The target is a NUDIX domain-containing protein.

Target sequence: MLKIFGSDKIKLGSNFIFMEQIDVVNDNDEIIGTANHDDIYTRSFNRRIVHVLIFNSKGELALQLRAKTKKYLPGYWSTSIGGHVQAGEDCLDAAKREMEEEIGISKKIDFLWKDTFNASEGNYIKFLYTYKLIFDGPFKINPEEVEKMEFFSLDKIRRMIKDSGKFHPELIFLLKKHYNL

Starting binder sequence: MPEPDLPEVRLPRSLSRREAERAFRIIRSSVVAAYREERRAAGLDPNGGVRELVRRLTGRISLE

In silico complex, binder last:
Amino acid sequence: MLKIFGSDKIKLGSNFIFMEQIDVVNDNDEIIGTANHDDIYTRSFNRRIVHVLIFNSKGELALQLRAKTKKYLPGYWSTSIGGHVQAGEDCLDAAKREMEEEIGISKKIDFLWKDTFNASEGNYIKFLYTYKLIFDGPFKINPEEVEKMEFFSLDKIRRMIKDSGKFHPELIFLLKKHYNL
Amino acid sequence: MPEPDLPEVRLPRSLSRREAERAFRIIRSSVVAAYREERRAAGLDPNGGVRELVRRLTGRISLE
């Protein structure tokens, strides 16, 4: 009998416990193993992260307001889509999966760039794989993950950051590096 | 290398689409992790054959 224990564990009778695994990489972004997803909050290991930047036809960027029930950075503004790469998928697969899970979209996305992000709190590297989509909405948000999605001009986002709003550090990093914010 | 034995998994039809997709992801990532561990222990590239493994595993997970 299938039993689901939280968001990242499945038991199949007494013989099988499946736990969500994410890829662990070395400093050269080569896969060397896996870690339990739950360990992302407590262990320092290099990992791959996908981001999708969704722009509308007016050039405004959709920001995700993270659901208040999220364990990490609840109520923070983040990239349109973001998440960890799981064992068994490549980065493009992960980005598409996260889009479907969080905002109900199955669309073709284009690779932009890869970045090395040094997580200051843990002395480890996040390799950021960033993709782009042009899409005007509407979004079918998953309220377990997303409080809302909202389009902002880049100028507006710059002012919001200066006003000391709550922003995911990776969003700030990508905007400063690639959009001079 | 011989093809690994893969679990046969039957998901309840009562699962929502989202629940079934989450269950599949959890199972897939767990099986891939075990496979990579076996390859690493054998001195092989842990990434060798992962795409084919995932393809075969997908065919062994079904709705009841």

No binding was measured, and all structures and outcomes described here are computed predictions.

When Ser29 to Glu and Val32 to Ser are introduced into the starting binder, the first parent, predicted binding is greatly weakened. In the parent's first helix, Ser29 hydrogen bonds to the backbone of target Gln21, and Val32 rests against target Ala87 and Gly88. The variant cannot be placed reliably, perhaps because glutamate cannot reproduce serine's close backbone contact.

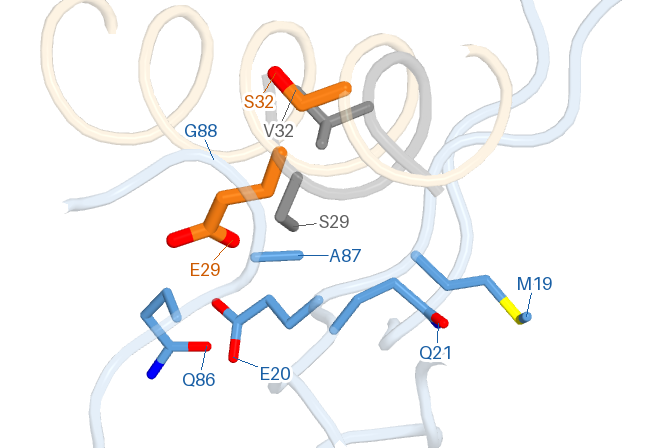
Ser29 to Glu and Val32 to Ser near target Gln21, Ala87 and Gly88, with old side chains gray, new ones orange and target residues blue. The close-ups each come from a single predicted structure, whose polar contacts are dashed; only those that persist from model to model count as bonds in the text.

Introducing Ile26 to Tyr and Asn47 to Leu impairs predicted binding. Ile26, in the first helix, nestles among target residues including Ile10, Phe18 and Met19, while the loop residue Asn47 meets target Ile31. Tyrosine may be too bulky for this site, but the variant's placement is uncertain and either replacement could be responsible.

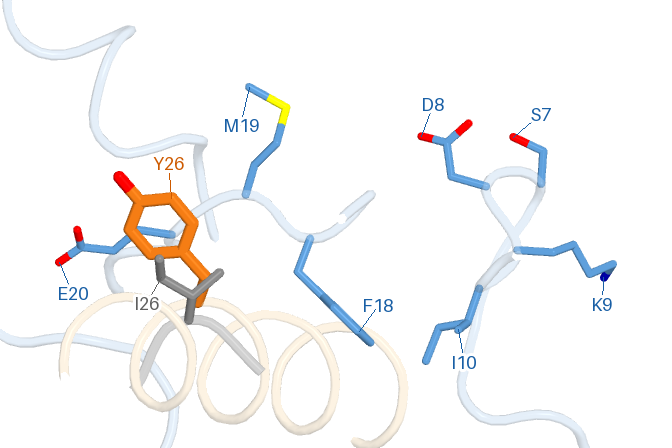
Ile26 to Tyr, with target Ile10, Phe18 and Met19.

Leu15 to Phe, in a binder loop, is predicted to be binding-neutral. Leucine only grazes target Leu2 and Ile4, and phenylalanine finds no lasting partner, which suggests a peripheral position. The parent is retained.

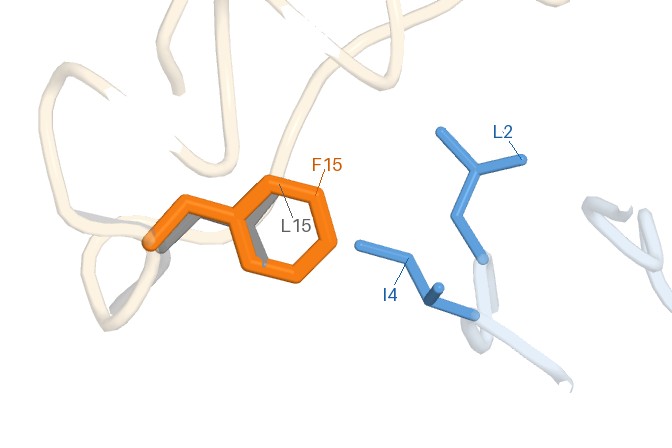
Leu15 to Phe, with target Leu2 and Ile4.

For Ser29 to Lys with Arg36 to Asn, the model expects binding to fall sharply. Lysine removes the small hydroxyl side chain beside target Gln21, and neutral asparagine cannot keep the salt bridge from Arg36 to target Asp23. Both losses are plausible causes, although no dependable arrangement emerges to show new contacts.

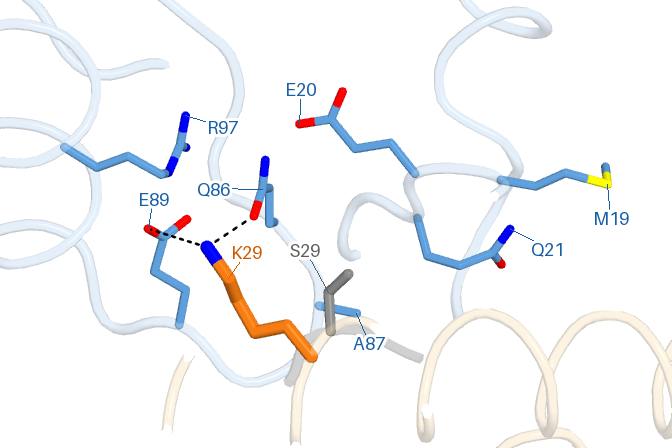
Ser29 to Lys, with target Gln21, Gln86 and Ala87.

The variant carrying Pro12 to Tyr and Val32 to Trp performs worse than the parent in the prediction. Pro12 normally touches target Leu2 from a loop, and Val32 lies against target Ala87 and Gly88. Large aromatic rings may crowd these surfaces, but the modelled complex is too uncertain to confirm this.

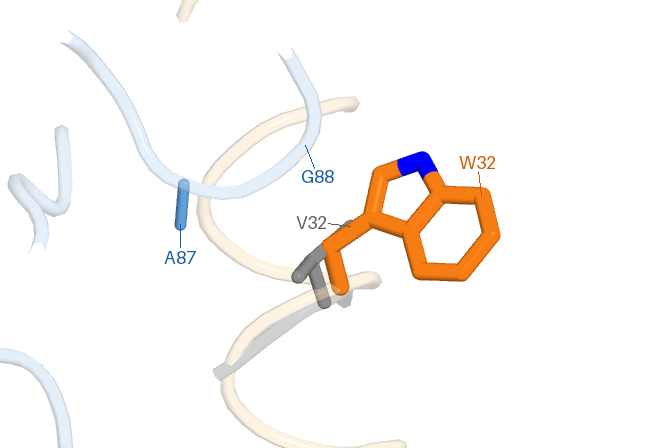
Val32 to Trp, with target Ala87 and Gly88.

Compared with the parent, Ser30 to Ala is computed to be equivalent and is not carried forward. This first-helix position keeps its contact with target Phe18 but gives up a hydrogen bond to the backbone of target Met19. That bond appears dispensable when the side chain stays small.

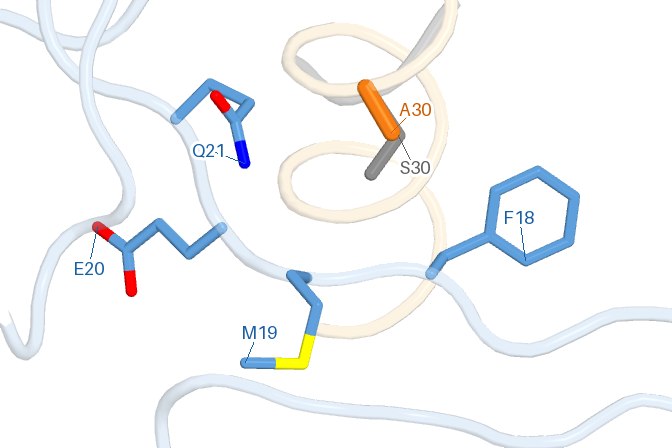
Ser30 to Ala, with target Phe18 and Met19.

When Glu21 to Arg and Ala34 to Gln are introduced into the first helix, predicted binding improves. Neither original residue has a steady partner, nor does Gln34, but Arg21 forms a salt bridge with target Glu100. The binder also shifts, pairing its Arg25 with target Glu20 and drawing its Pro12 away from target Leu2. A better charge match with this acidic surface is the likely explanation, although the replacements are not tested separately. Both are carried forward.

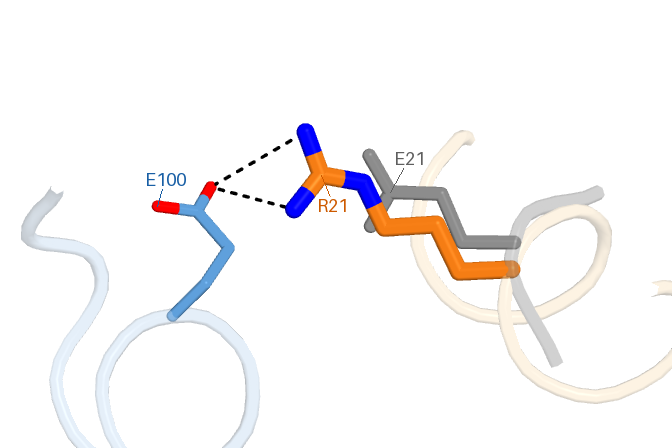
Glu21 to Arg, with target Glu100.

In this new parent, Pro4 to Phe with Ser62 to Thr improves modelled binding. Neither position 4, in a loop, nor position 62, in the second strand, engages the target consistently before or after. Binder Pro12 regains target Leu2, but the contacts offer no direct explanation for the gain. Both replacements join the parent.

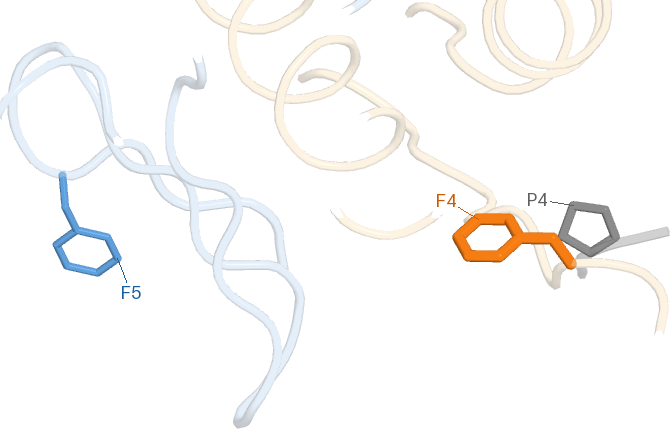
Pro4 to Phe, with target Phe5.

Arg22 to Leu with Ser29 to Ala is a large predicted loss for binding. In the parent's first helix, Arg22 touches target Ser7 and forms a salt bridge with target Glu144. Leucine lacks that charge, and alanine lacks a hydroxyl to offer the backbone of target Gln21. The variant has no reliable placement, and either loss may contribute.

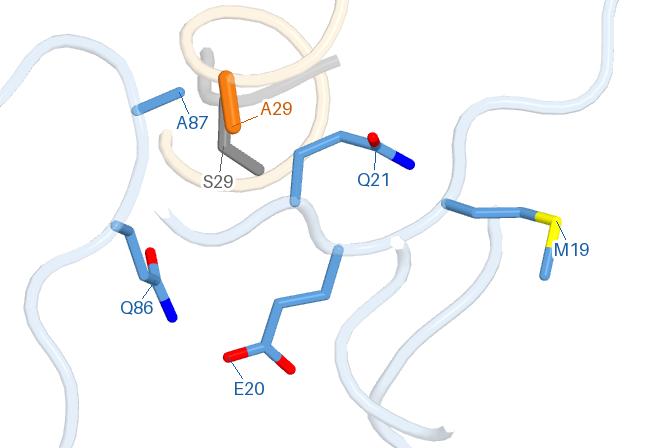
Ser29 to Ala, with target Gln21 and Ala87.

For Ile27 to Glu with Arg36 to Glu, binding is expected to drop steeply. Ile27 lies against the hydrophobic target residues Ile10 and Phe18, whereas Glu27 merely brushes target Gly13. At binder position 36, the salt bridge to target Asp23 gives way to two neighboring negative charges. The binder shifts and sheds other contacts, probably because glutamate suits neither surface.

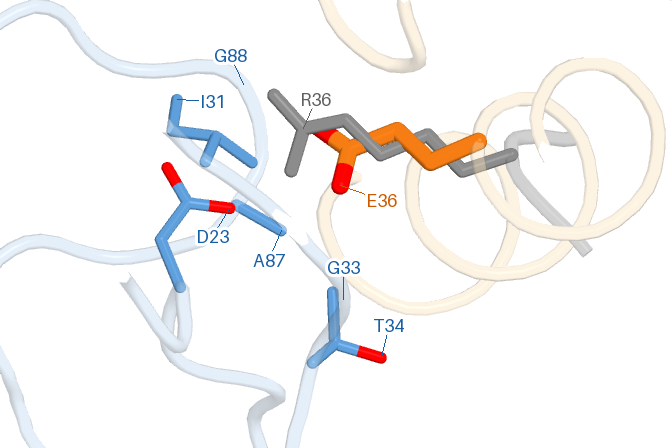
Arg36 to Glu, with target Asp23 and Thr34.

The variant with Ile27 to Phe and Arg40 to His is predicted to bind less well than the parent. Phe27 keeps target Phe18 but loses target Ile10, and His40 does not retain arginine's hydrogen bond to the backbone of target Ile32. Other contacts rearrange too. Isoleucine's branched shape and arginine's reach may each serve the first helix better.

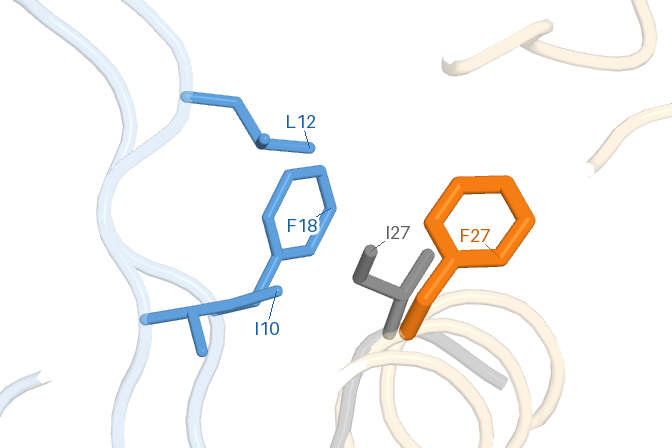
Ile27 to Phe, with target Ile10, Leu12 and Phe18.

Relative to the parent, Val9 to Phe with Ser30 to Arg is computed to be far worse. Val9, in the first strand, only skims target Leu12, whereas Ser30 sits close against target Phe18 and Met19. Since alanine is tolerated at position 30, arginine's bulk or charge is a likelier problem than the lost hydrogen bond. The variant's position is unresolved, however, and Phe9 may contribute.

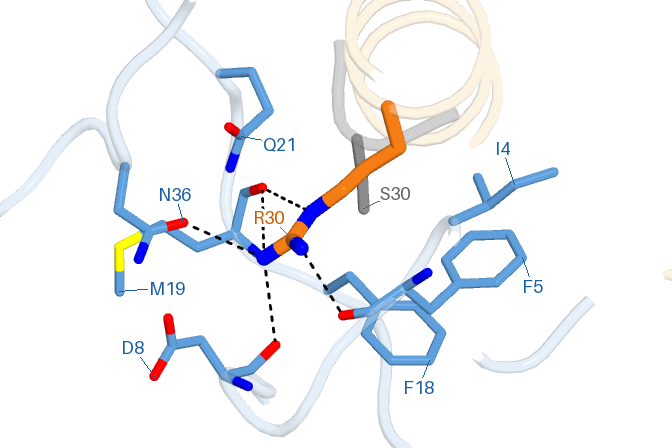
Ser30 to Arg, with target Phe18, Met19 and Gln21.

When Val32 to Ser is introduced alone, predicted binding is essentially unchanged, and the parent stays. Serine keeps target Ala87 but loses target Gly88, which binder Val50 now touches, while binder Arg28 and Ser29 gain contacts with target Gln86. This tolerance points to Ser29 to Glu as the damaging replacement in the first variant, although the parent has since changed.

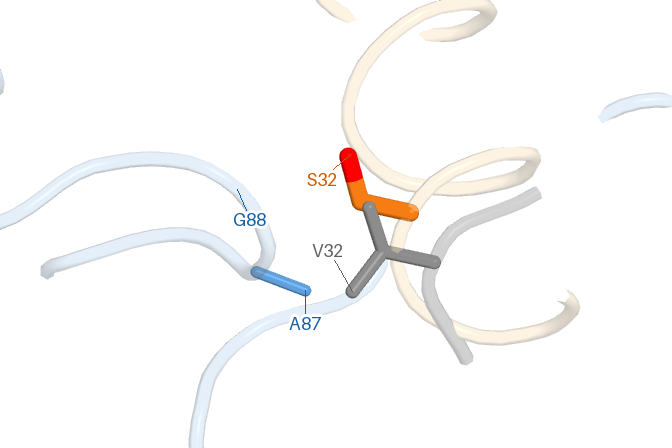
Val32 to Ser, with target Ala87 and Gly88.

Introducing Ser29 to Gly with Val32 to Ala severely impairs predicted binding and leaves no well-defined complex. Alanine trims the side chain facing target Ala87 and Gly88, where a small residue has just proved acceptable. Suspicion therefore falls on glycine, which has no hydroxyl for the backbone of target Gln21 and tends to destabilize helices.

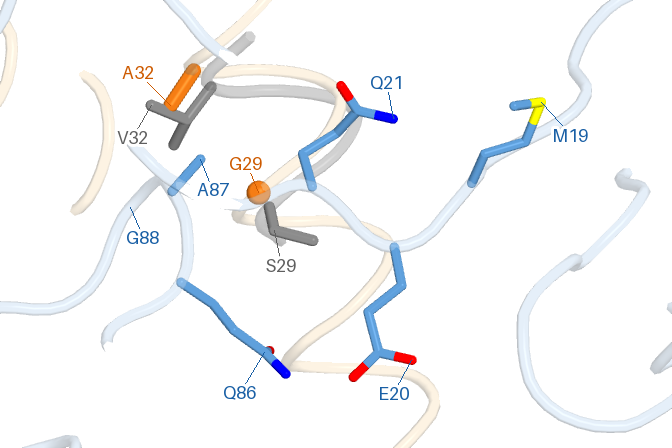
Ser29 to Gly and Val32 to Ala, with target Gln21, Ala87 and Gly88.

Pro46 to Ile is a large predicted gain for binding. Proline at this loop position makes no persistent contact, whereas isoleucine settles against target Ile32. The gain belongs to this single replacement and plausibly comes from burying hydrophobic surface, though removing proline may also free the loop's backbone. The variant becomes the parent.

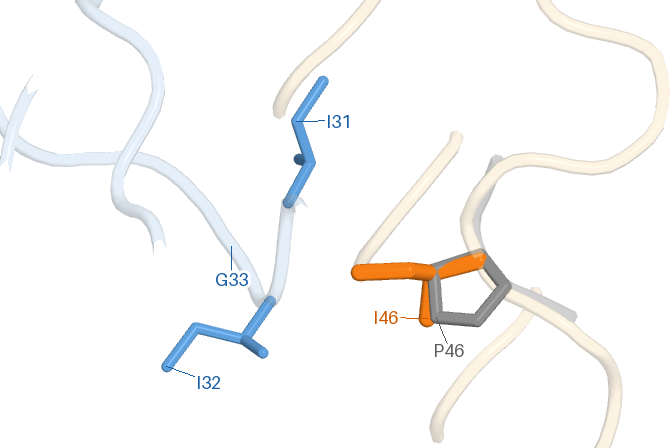
Pro46 to Ile, with target Ile31, Ile32 and Gly33.

For Pro7 to Leu with Arg22 to Thr, the model expects binding to fall. Leu7 loses the loop proline's faint contact with target Phe18. Thr22 still touches target Ser7 but lacks arginine's hydrogen bonds to the backbone of target Gly6 and Ser7, although binder Arg25 picks up the latter. Binder Ser29, Ser30 and Val31 also lose contacts, suggesting that the pair leaves the helix less well seated.

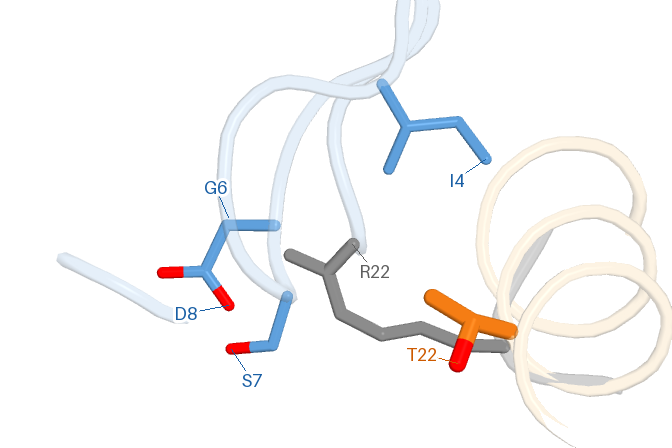
Arg22 to Thr, with target Gly6 and Ser7.

The variant with Ile46 to Pro and Gly48 to Pro fares far worse than the parent in the prediction. The contact from position 46 to target Ile32 disappears, and position 48 has no steady partner in either form. Between them, binder Asn47 loses both its packing and its hydrogen bond with target Ile31. Undoing the earlier gain probably explains much of this, and two prolines may also restrict the loop.

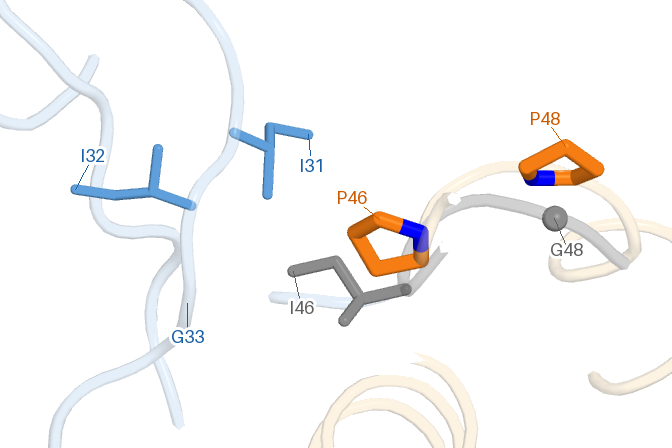
Ile46 to Pro and Gly48 to Pro, with target Ile31 and Ile32.

The best design overall carries Pro4 to Phe, Glu21 to Arg, Ala34 to Gln, Pro46 to Ile and Ser62 to Thr. It is predicted to bind far better than the starting binder, with a confidently modelled interface.

Final binder sequence: MPEFDLPEVRLPRSLSRREARRAFRIIRSSVVAQYREERRAAGLDINGGVRELVRRLTGRITLE

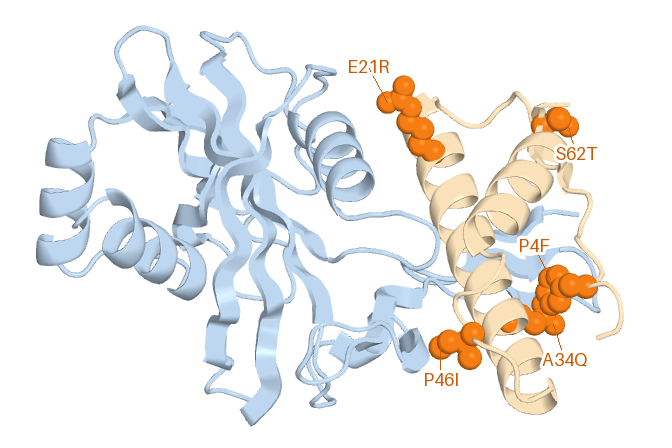
The whole final complex, with the target pale blue, the binder pale orange and side chains that differ from the start as orange spheres.

The predictions favor a binder whose first helix carries the interface. At its center, they prefer branched hydrophobic residues, Ile26 and Ile27, against the patch around target Phe18, a serine at position 29 for the backbone of target Gln21, and a small residue at position 30. Position 32 accepts valine or serine. Around this center, they favor arginines that meet acidic side chains (binder Arg21 with target Glu100, binder Arg25 with target Glu20 and Glu101, binder Arg36 with target Asp23) or reach the target backbone (binder Arg22 and Arg40). In the following loop, isoleucine at position 46, facing target Ile32, gives the clearest single gain.

The predictions disfavor variants that replace Ser29, place acidic residues at binder positions 27 and 36, add bulk at positions 26, 27, 30 or 32, or flank Asn47 with prolines. These cautions rest on paired replacements, so each is an inference about the individual position.